Student: The target is an mRNA interferase from Flammeovirga, and the binder is a nanobody; residues are numbered sequentially along each chain.

Target sequence: MKRGEIWLIDFDPSRGKEQKKVRPALIIGSDHLNGLPIRIILPITGTQRITHVAITASQDNGLIKDSFIDTVQIKSFSNERLIKKMGVIDNMTFAKVLAKVSHNLGLN

Starting nanobody: QVQLQESGGGLVQAGGSLRLSCAASGISERYPPAAWYRQTPGKQRERIAIILRNGRTLYVDSVKGRFTISRDDAKNTMYLQMNSLIPEDTAVYYCNLIEDDGDDYKFFWGRGTQVTVSS

The predicted pose of the binder on its target:
Amino acid sequence: MKRGEIWLIDFDPSRGKEQKKVRPALIIGSDHLNGLPIRIILPITGTQRITHVAITASQDNGLIKDSFIDTVQIKSFSNERLIKKMGVIDNMTFAKVLAKVSHNLGLN
Amino acid sequence: QVQLQESGGGLVQAGGSLRLSCAASGISERYPPAAWYRQTPGKQRERIAIILRNGRTLYVDSVKGRFTISRDDAKNTMYLQMNSLIPEDTAVYYCNLIEDDGDDYKFFWGRGTQVTVSS
């Protein structure tokens, strides 16, 4: 579970049912934090917003549709909720994501 | 309830061809994304081909030019045409459909079909 990987995440583990709804997310946390039992992620959604970065589905990133990375909803998730690796984001899109997160946090 | 059944697997000599079929029932959406995965013992299941809702296809490099994913919407059936098979293609092949409600995915899997490529 490394920075720049896209994973399917269980966003509602309290449902304990046969229902297997998962959502893609991008790991943005630095790899020096990987000793922790959590990962810092951004959700990936089908909804375009001004704060989101577009990403095109590719074999490398594993997405099933063209999507948008939510650069505002930074979350930390337990490693147990990361279900399956989908793939890895391309360098150009990742740079755009990090620039947007930095701007959103006032870090310039 | 979505149900998937693969067929067309078997034993084939290197250089040969197989066509896998995946019959689907209980599909609630039109043209859901559909994929083929394969798994060898001791390894995780790998997506090797996907056909997206808009008809665009993506392949892992190891099968590009040899494998073709397609679907017949009238029959609710997805296919994988496998040409120029090599022993490294030996695996259990799974078909996969993805329901997508905008933000959340729900994955449905077949039981798998064995493909064995002898040298």
């Amino acid at each position: 579970m490394k920075r720049g990987e896209i994973w399917l995440i269980d966003f509602d583990p309290s449902r304990g049912k046969e229902q297997k709804k998962v959502r893609p997310a991008l790991i943005i946390g630095s790899d020096h934090l990987n000793g922790l039992p959590i990962r810092i992620i951004l959700p990936i959604t089908g909804t375009q917003r001004i704060t989101h970065v577009a990403i095109t589905a590719s074999q490398d990133n594993g997405l099933i549709k063209d999507s948008f990375i939510d650069t505002v909803q930074i979350k930390s998730f337990s490693n147990e909720r990361l279900i399956k690796k989908m793939g890895v984001i391309d360098n150009m899109t990742f740079a755009k994501v990090l620039a947007k997160v930095s701007h959103n946090l006032g870090l310039n | 309830q979505v149900q998937l059944q693969e067929s067309g697997g078997g034993l084939v000599q290197a250089g040969g061809s197989l066509r896998l079929s995946c019959a689907a029932s209980g599909i609630s959406e039109r043209y859901p994304p559909a994929a083929w995965y394969r798994q060898t013992p001791g390894k995780q299941r790998e997506r090797i081909a996907i056909i997206l809702r808009n008809g665009r296809t993506l392949y892992v490099d190891s099968v590009k030019g040899r494998f073709t994913i397609s679907r017949d919407d009238a029959k609710n059936t997805m296919y994988l045409q496998m040409n120029s098979l090599i022993p490294e293609d030996t695996a259990v092949y799974y078909c996969n459909l993805i329901e997508d409600d905008g933000d959340d995915y729900k994955f449905f899997w077949g039981r798998g079909t064995q493909v064995t490529v002898s040298s």

Every structure here, and every verdict on binding, is computed from a modelled interface, not measured. The first mutant is L52Y, in CDR2. How does it fare?

Tutor: It ranks far worse than the starting design, which stays the working design. The binder's L52 packs against the target's I64. With tyrosine there, the model finds no dependable placement for the nanobody. Perhaps the larger, more polar side chain suits that greasy contact poorly.

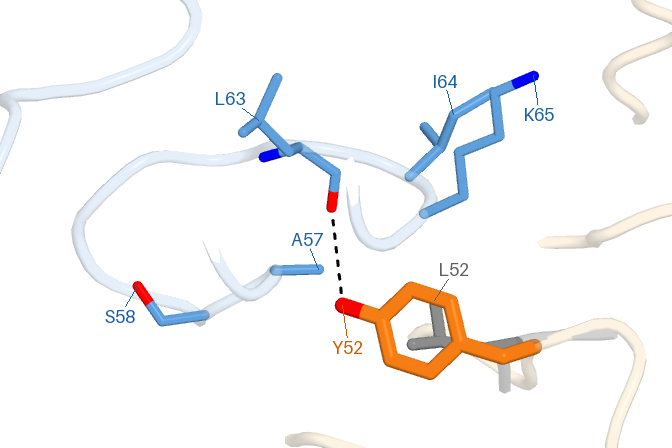
L52Y in close-up, with the old side chain in gray, the new one in orange and target residues A57, S58, L63, I64 and K65 in blue. These views use one predicted model apiece and draw its polar contacts as dashes; the text follows the consensus of the predictions, so the two can differ.

Student: Next is A34M/N54S/I98V/D104I: one substitution in CDR1, one in CDR2 and two in CDR3.

Tutor: This mutant ranks better, so all four substitutions are carried forward. Binder positions 34 and 54 have no steady target contact before or after, and V98 still rests on the target's I64, as I98 did. D104 gives up a salt bridge with the target's R23, while I104 keeps the packing against K21. Elsewhere, the binder's P33 gains contact with I64 and its D101 loses a salt bridge with K21. The contacts don't clearly explain the predicted gain, and nothing here separates the four.

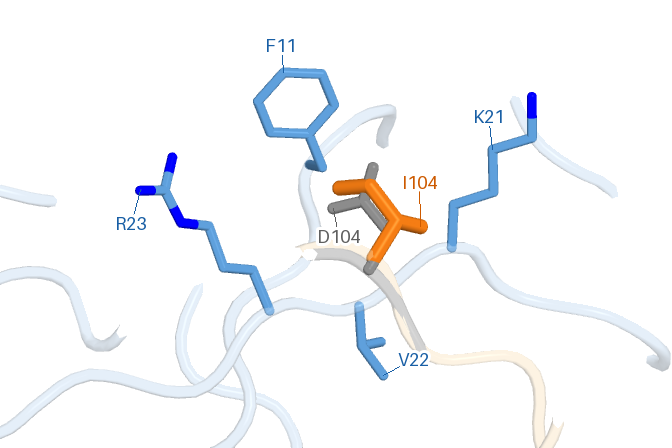
D104I in close-up, with target residues F11, K21, V22 and R23.

Student: On that new working design, take I50K/L52S/R56Q in CDR2 with F107N in CDR3.

Tutor: A large predicted loss, and the working design stays. Before the change, the binder's I50 and L52 both pack on the target's I64, R56 hydrogen-bonds to the backbone of A57 and forms a salt bridge with D66, and F107 covers L8 and V22. The mutant has no reliable pose, so its new contacts can't be read. A likely reason is that greasy side chains give way to polar or charged ones, though the four substitutions can't be told apart.

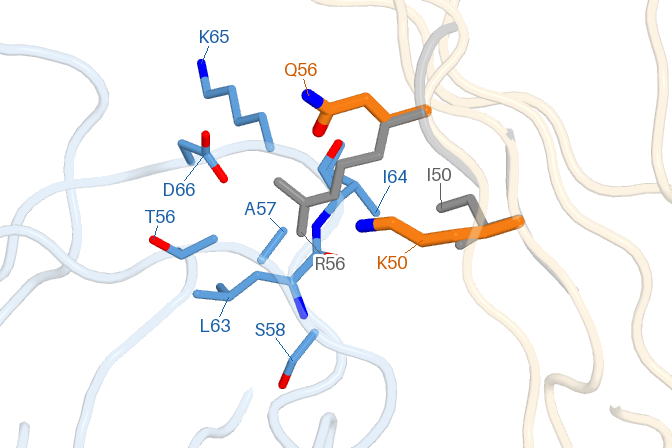
R56Q and I50K laid onto the earlier design's pose, with target residues T56, A57, S58, L63, I64, K65 and D66.

Student: What about S28I/P32N in CDR1, S54T in CDR2 and F107D in CDR3?

Tutor: It scores below the working design, which is kept. The binder's positions 28, 32 and 54 have no steady contact either way. F107 loses its packing on the target's L8 and V22, and D107 only grazes L8. Nearby, the binder's K106 lets go of K21, and F108 of Q19. A charged aspartate probably sits badly against two greasy residues, but the substitutions came as a group.

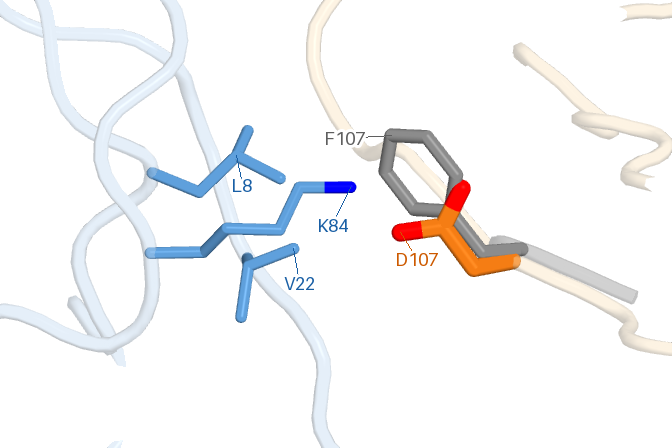
F107D in close-up, with target residues L8, V22 and K84.

Student: Now L58F in CDR2 with D100Y/G102V/F107I in CDR3.

Tutor: This one is expected to hurt, and nothing is carried forward. Several contacts actually grow: F58 spreads from the target's S58 to A57 and Q59 as well, V102 packs on G46 while keeping its backbone hydrogen bond to K65, and the binder's Y37 gains a hydrogen bond to K84. Against that, Y100 packs on I64 and K65 but can't keep D100's salt bridge with K65, I107 holds V22 but not L8, and R47 loses its backbone hydrogen bond to Q59. The lost charge pair may matter, but the group leaves that open.

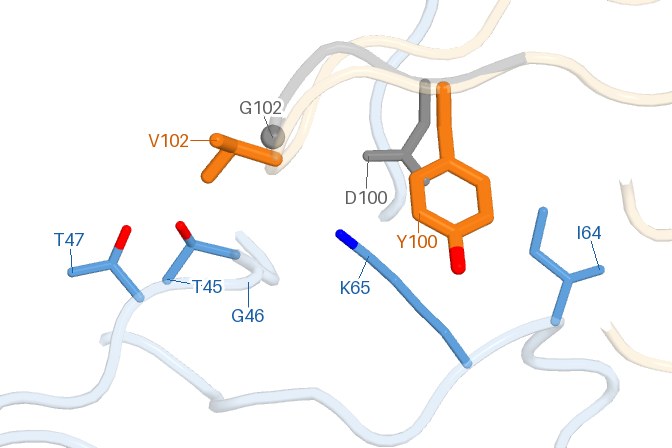
G102V and D100Y in close-up, with target residues T45, G46, T47, I64 and K65.

Student: And F107L alone?

Tutor: It ranks worse, and the working design stands. L107 still packs on the target's V22 but no longer on L8. As the only substitution, it carries the predicted loss itself, plausibly because leucine is smaller than phenylalanine and lacks its aromatic ring.

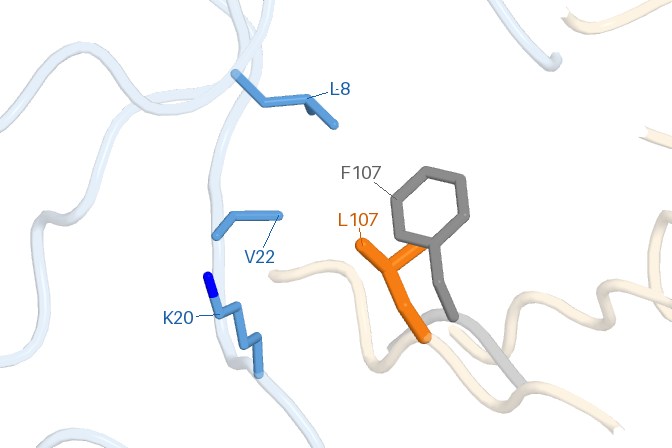
F107L in close-up, with target residues L8, K20 and V22.

Student: Then L58S/Y59G in CDR2 and Y105A/F108L in CDR3.

Tutor: The mutant is far inferior by the score and is dropped. In the working design, the binder's Y105 packs on the target's L8, P24 and I64 and pairs backbone to backbone with V22; L58 packs on S58, F108 on Q19, and Y59 has only slight contact with Q59. No trustworthy pose replaces these. Alanine at 105 offers little surface to cover three residues, a probable but not isolated cause.

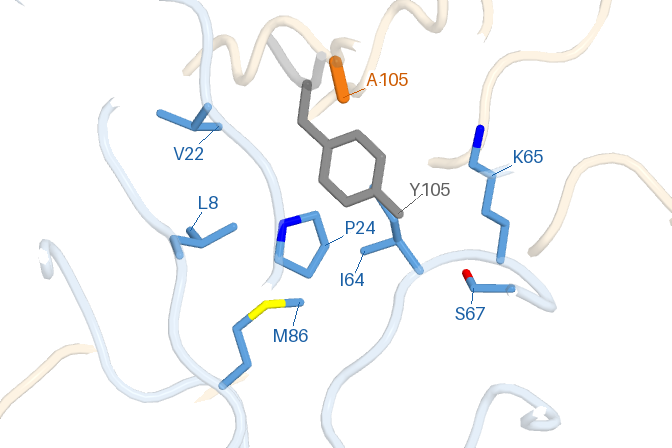
Y105A in close-up, with target residues L8, V22, P24, I64, K65, S67 and M86.

Student: Does Y105M, by itself, do any differently?

Tutor: It also scores below the working design, though not by as wide a margin. M105 keeps the target's L8 and I64 and picks up R23, but loses P24 and the backbone pairing with V22. Other hydrogen bonds vanish too: from the binder's G102 backbone to K65, and from D103 to T45 and to the backbone of G46. Since much of the greasy packing survives, the lost hydrogen bonds are the likelier reason.

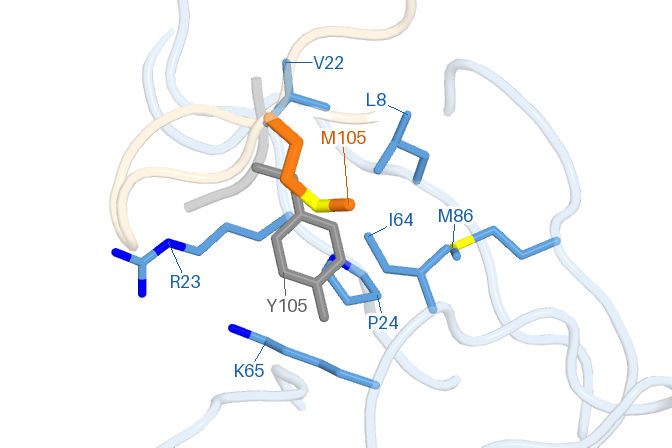
Y105M in close-up, with target residues L8, V22, R23, P24, I64, K65 and M86.

Student: S28I, in CDR1, on its own?

Tutor: It ranks level with the working design and isn't adopted. Neither serine nor isoleucine makes a steady contact with the target, which fits the lack of change.

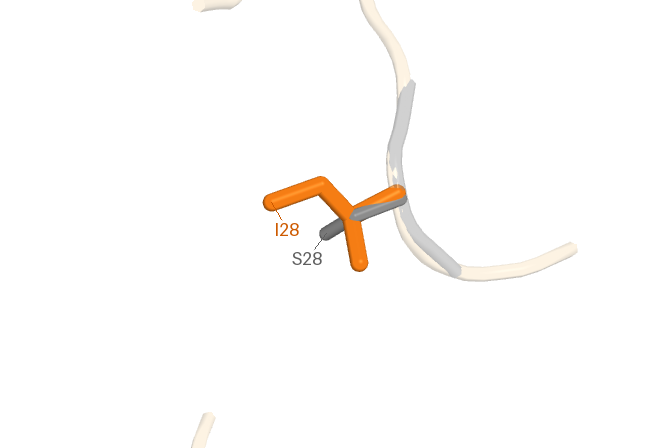
S28I in close-up, with no target residue near enough to be drawn.

Student: Next, G102R in CDR3.

Tutor: A predicted gain, so R102 joins the working design. Oddly, the arginine itself makes only faint contact with the target's R23, and G102's backbone hydrogen bond to K65 is gone. Packing also drops away between the binder's K106 and K21, F107 and V22, and F108 and Q19, though F107 still packs on L8. What appears is a salt bridge from the binder's D103 to K65. That charge pair may account for the gain, but the contacts don't settle it.

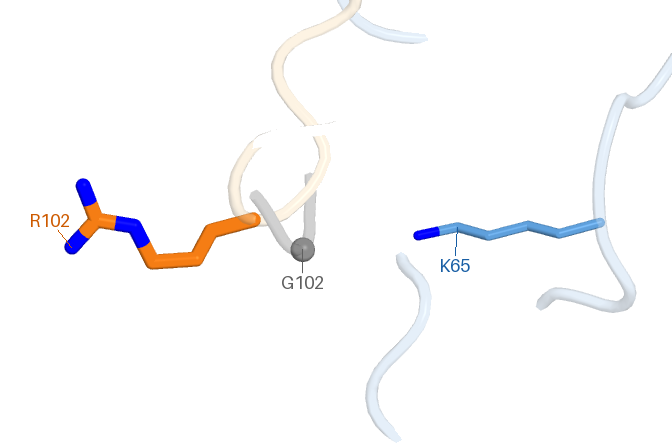
G102R in close-up, with target residue K65.

Student: With R102 in place, what does Y59F do in CDR2?

Tutor: No real change, and tyrosine is kept. Either side chain just brushes the target's Q59, so the hydroxyl seems to contribute little.

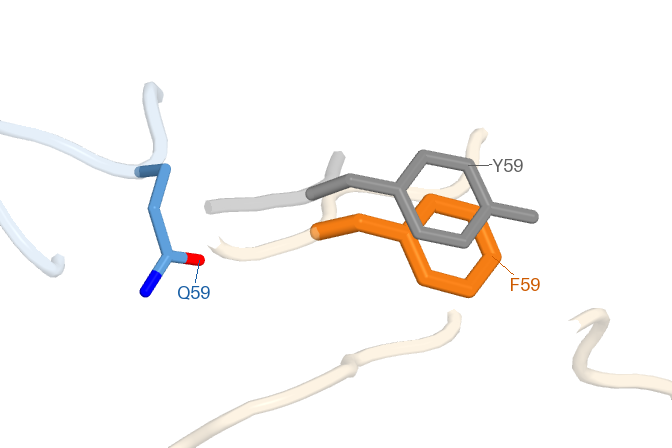
Y59F in close-up, with target residue Q59.

Student: P33M in CDR1, I50M in CDR2 and R102D/Y105V in CDR3?

Tutor: This mutant ranks far worse and is set aside. The binder's P33 and I50 both pack on the target's I64, and Y105 now reaches L8, P24, I64 and K65 besides its backbone pairing with V22. The model can't place the mutant with any assurance. Valine is much smaller than tyrosine, which may contribute, but four substitutions share the blame.

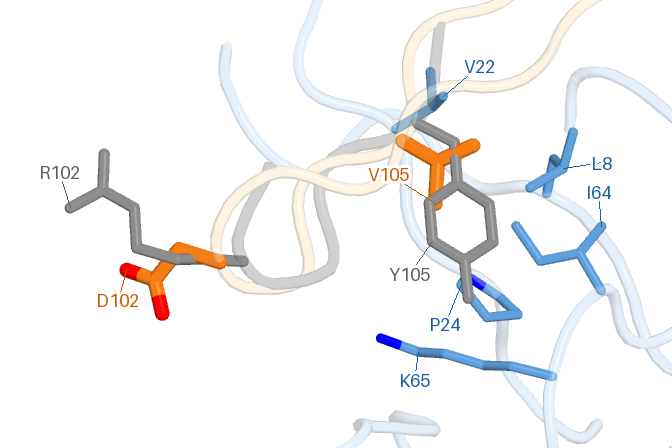
Y105V and R102D in close-up, with target residues L8, V22, P24, I64 and K65.

Student: How about I50Y/L58I/Y59N in CDR2 with D100N in CDR3?

Tutor: A steep predicted loss; the working design is unchanged. The binder's I50 packs on the target's I64, L58 packs on S58, and D100 forms a salt bridge with K65. Again, no firm pose emerges. Asparagine is uncharged, so it can't keep that salt bridge, but this is only one candidate cause among four.

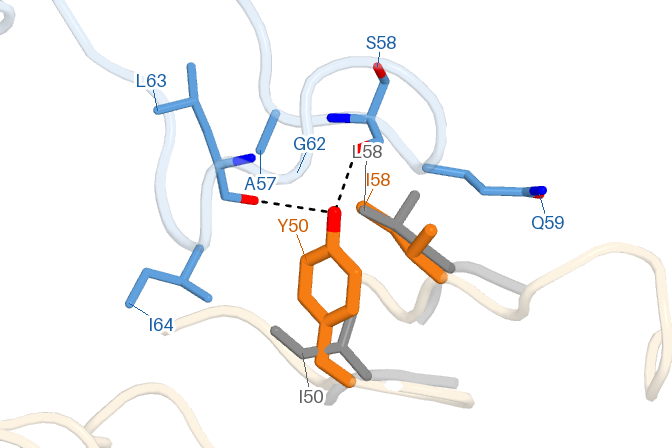
L58I and I50Y in close-up, with target residues A57, S58, Q59, G62, L63 and I64.

Student: P33A alone, in CDR1?

Tutor: It scores about even, and P33 stays. Alanine still packs on the target's I64, and the binder's R47 gains a hydrogen bond to the backbone of L63. A small greasy residue apparently suffices here.

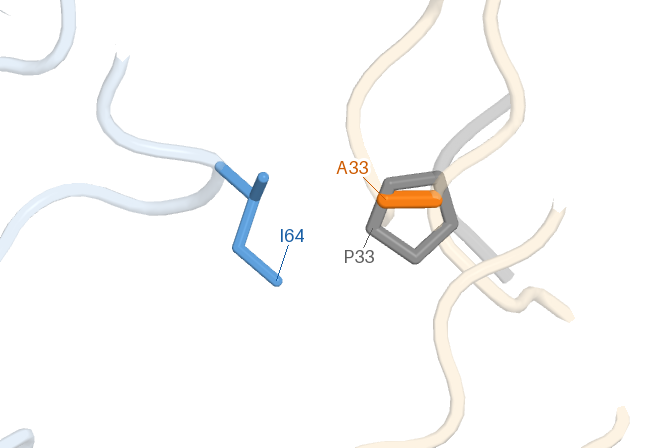
P33A in close-up, with target residue I64.

Student: And D103G in CDR3?

Tutor: It is expected to hurt badly, and D103 is retained. The aspartate hydrogen-bonds to the target's T45 and to the backbone of G46, packs on T45, and forms a salt bridge with K65. G103 merely skims V22, R23 and P24. Glycine has no side chain to make those contacts, and this single substitution isolates the effect.

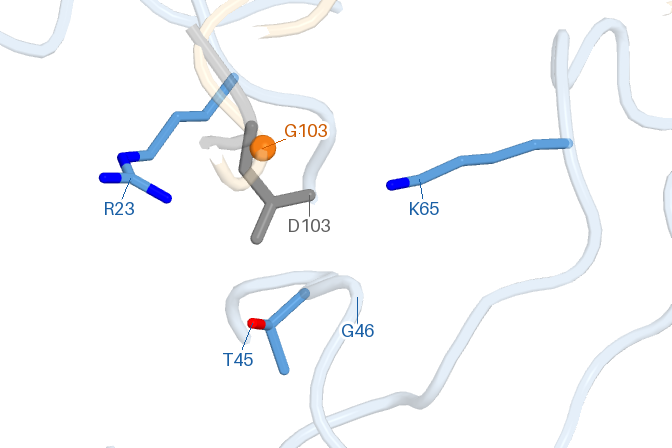
D103G in close-up, with target residues R23, T45, G46 and K65.

Student: Now S28T/P32N in CDR1 with Y105L/K106T in CDR3.

Tutor: It comes out roughly equal, so nothing is carried forward. L105 keeps the backbone pairing with the target's V22 and the packing on I64, but gives up L8, P24 and K65. T106 packs on Q19, which K106 hardly meets, and the binder's R47 gains a hydrogen bond to the backbone of L63. These gains may offset the losses, so leucine at 105 isn't shown to be harmless alone.

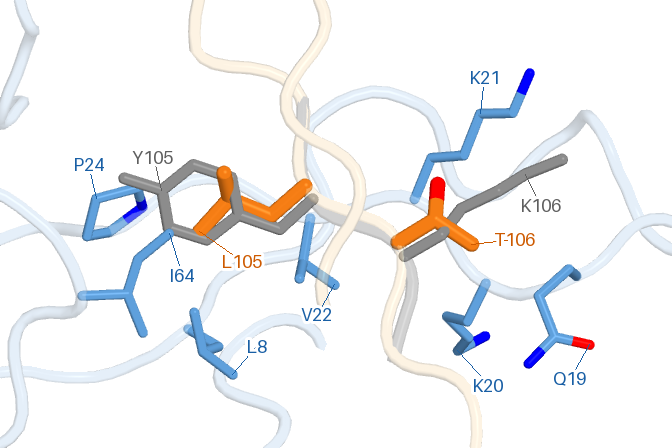
Y105L and K106T in close-up, with target residues L8, Q19, K20, K21, V22, P24 and I64.

Student: R56A in CDR2 with D103Q/Y105W/F107I in CDR3?

Tutor: It ranks far worse, and the working design holds. W105 keeps the target's L8, P24 and I64 and the backbone pairing with V22, and adds M86, though it loses K65. I107 swaps L8 for V22. A56 makes no steady contact, ending R56's hydrogen bond to the backbone of A57 and its salt bridge with D66. Q103 still packs on T45 but loses D103's hydrogen bonds and its salt bridge with K65. Losing two charge pairs is a likely reason, though not an isolated one.

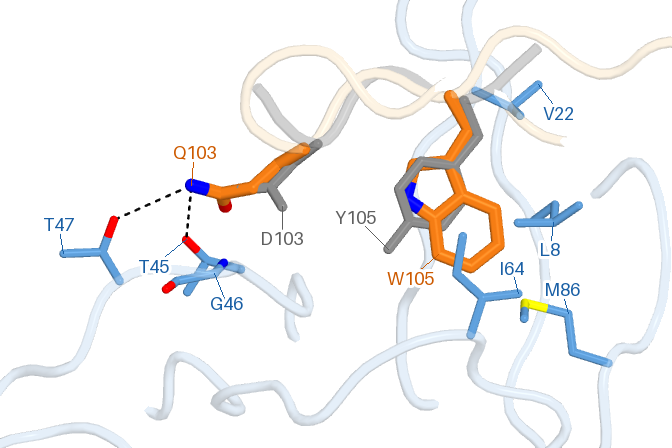
Y105W and D103Q in close-up, with target residues L8, V22, T45, G46, T47, I64 and M86.

Student: Which design stands best overall, and what does it teach?

Tutor: The best is the working design carrying A34M/N54S/I98V/D104I/G102R, which ranks far better than the start by prediction.

Final nanobody: QVQLQESGGGLVQAGGSLRLSCAASGISERYPPMAWYRQTPGKQRERIAIILRSGRTLYVDSVKGRFTISRDDAKNTMYLQMNSLIPEDTAVYYCNLVEDDRDIYKFFWGRGTQVTVSS

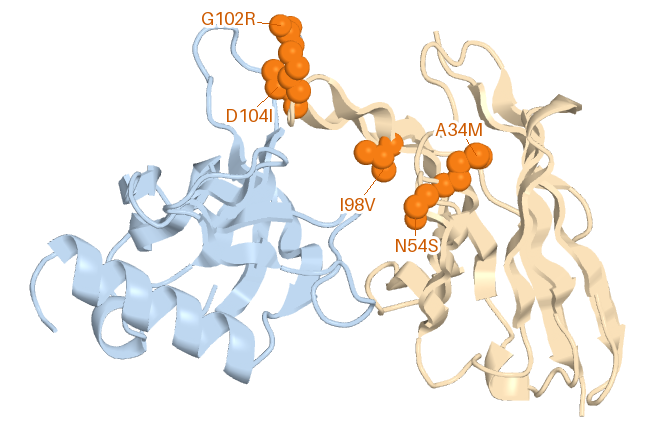
The whole final complex, with the target in pale blue, the binder in pale orange and the side chains that differ from the start as orange spheres.

Student: So what does this target want from a binder?

Tutor: The predictions favor greasy side chains around the target's I64. L52 is the clearest case, since tyrosine alone is costly there; I50 looks similar, but was changed only within groups. Position 33 is more forgiving, accepting alanine. Against L8 and V22, they favor phenylalanine at 107: leucine alone ranks worse, and every group that replaces F107 also loses.

They also favor acids facing K65. D103 has the strongest support, as it also serves T45 and G46, while D100 was replaced only in losing groups. R56 suits D66 and the backbone of A57, with the same caveat. At 105, tyrosine is the safest choice: methionine alone ranks worse, though a group containing leucine holds level. Arginine at 102 helps by prediction, for reasons the contacts leave uncertain, and isoleucine at 104 arrived in a group that gained.

What to avoid, then, is polar or charged residues facing I64, L8 or V22, and the loss of the acid at 103. Changes at 28 or from Y59 to phenylalanine appear to matter little, since those side chains hardly meet the target.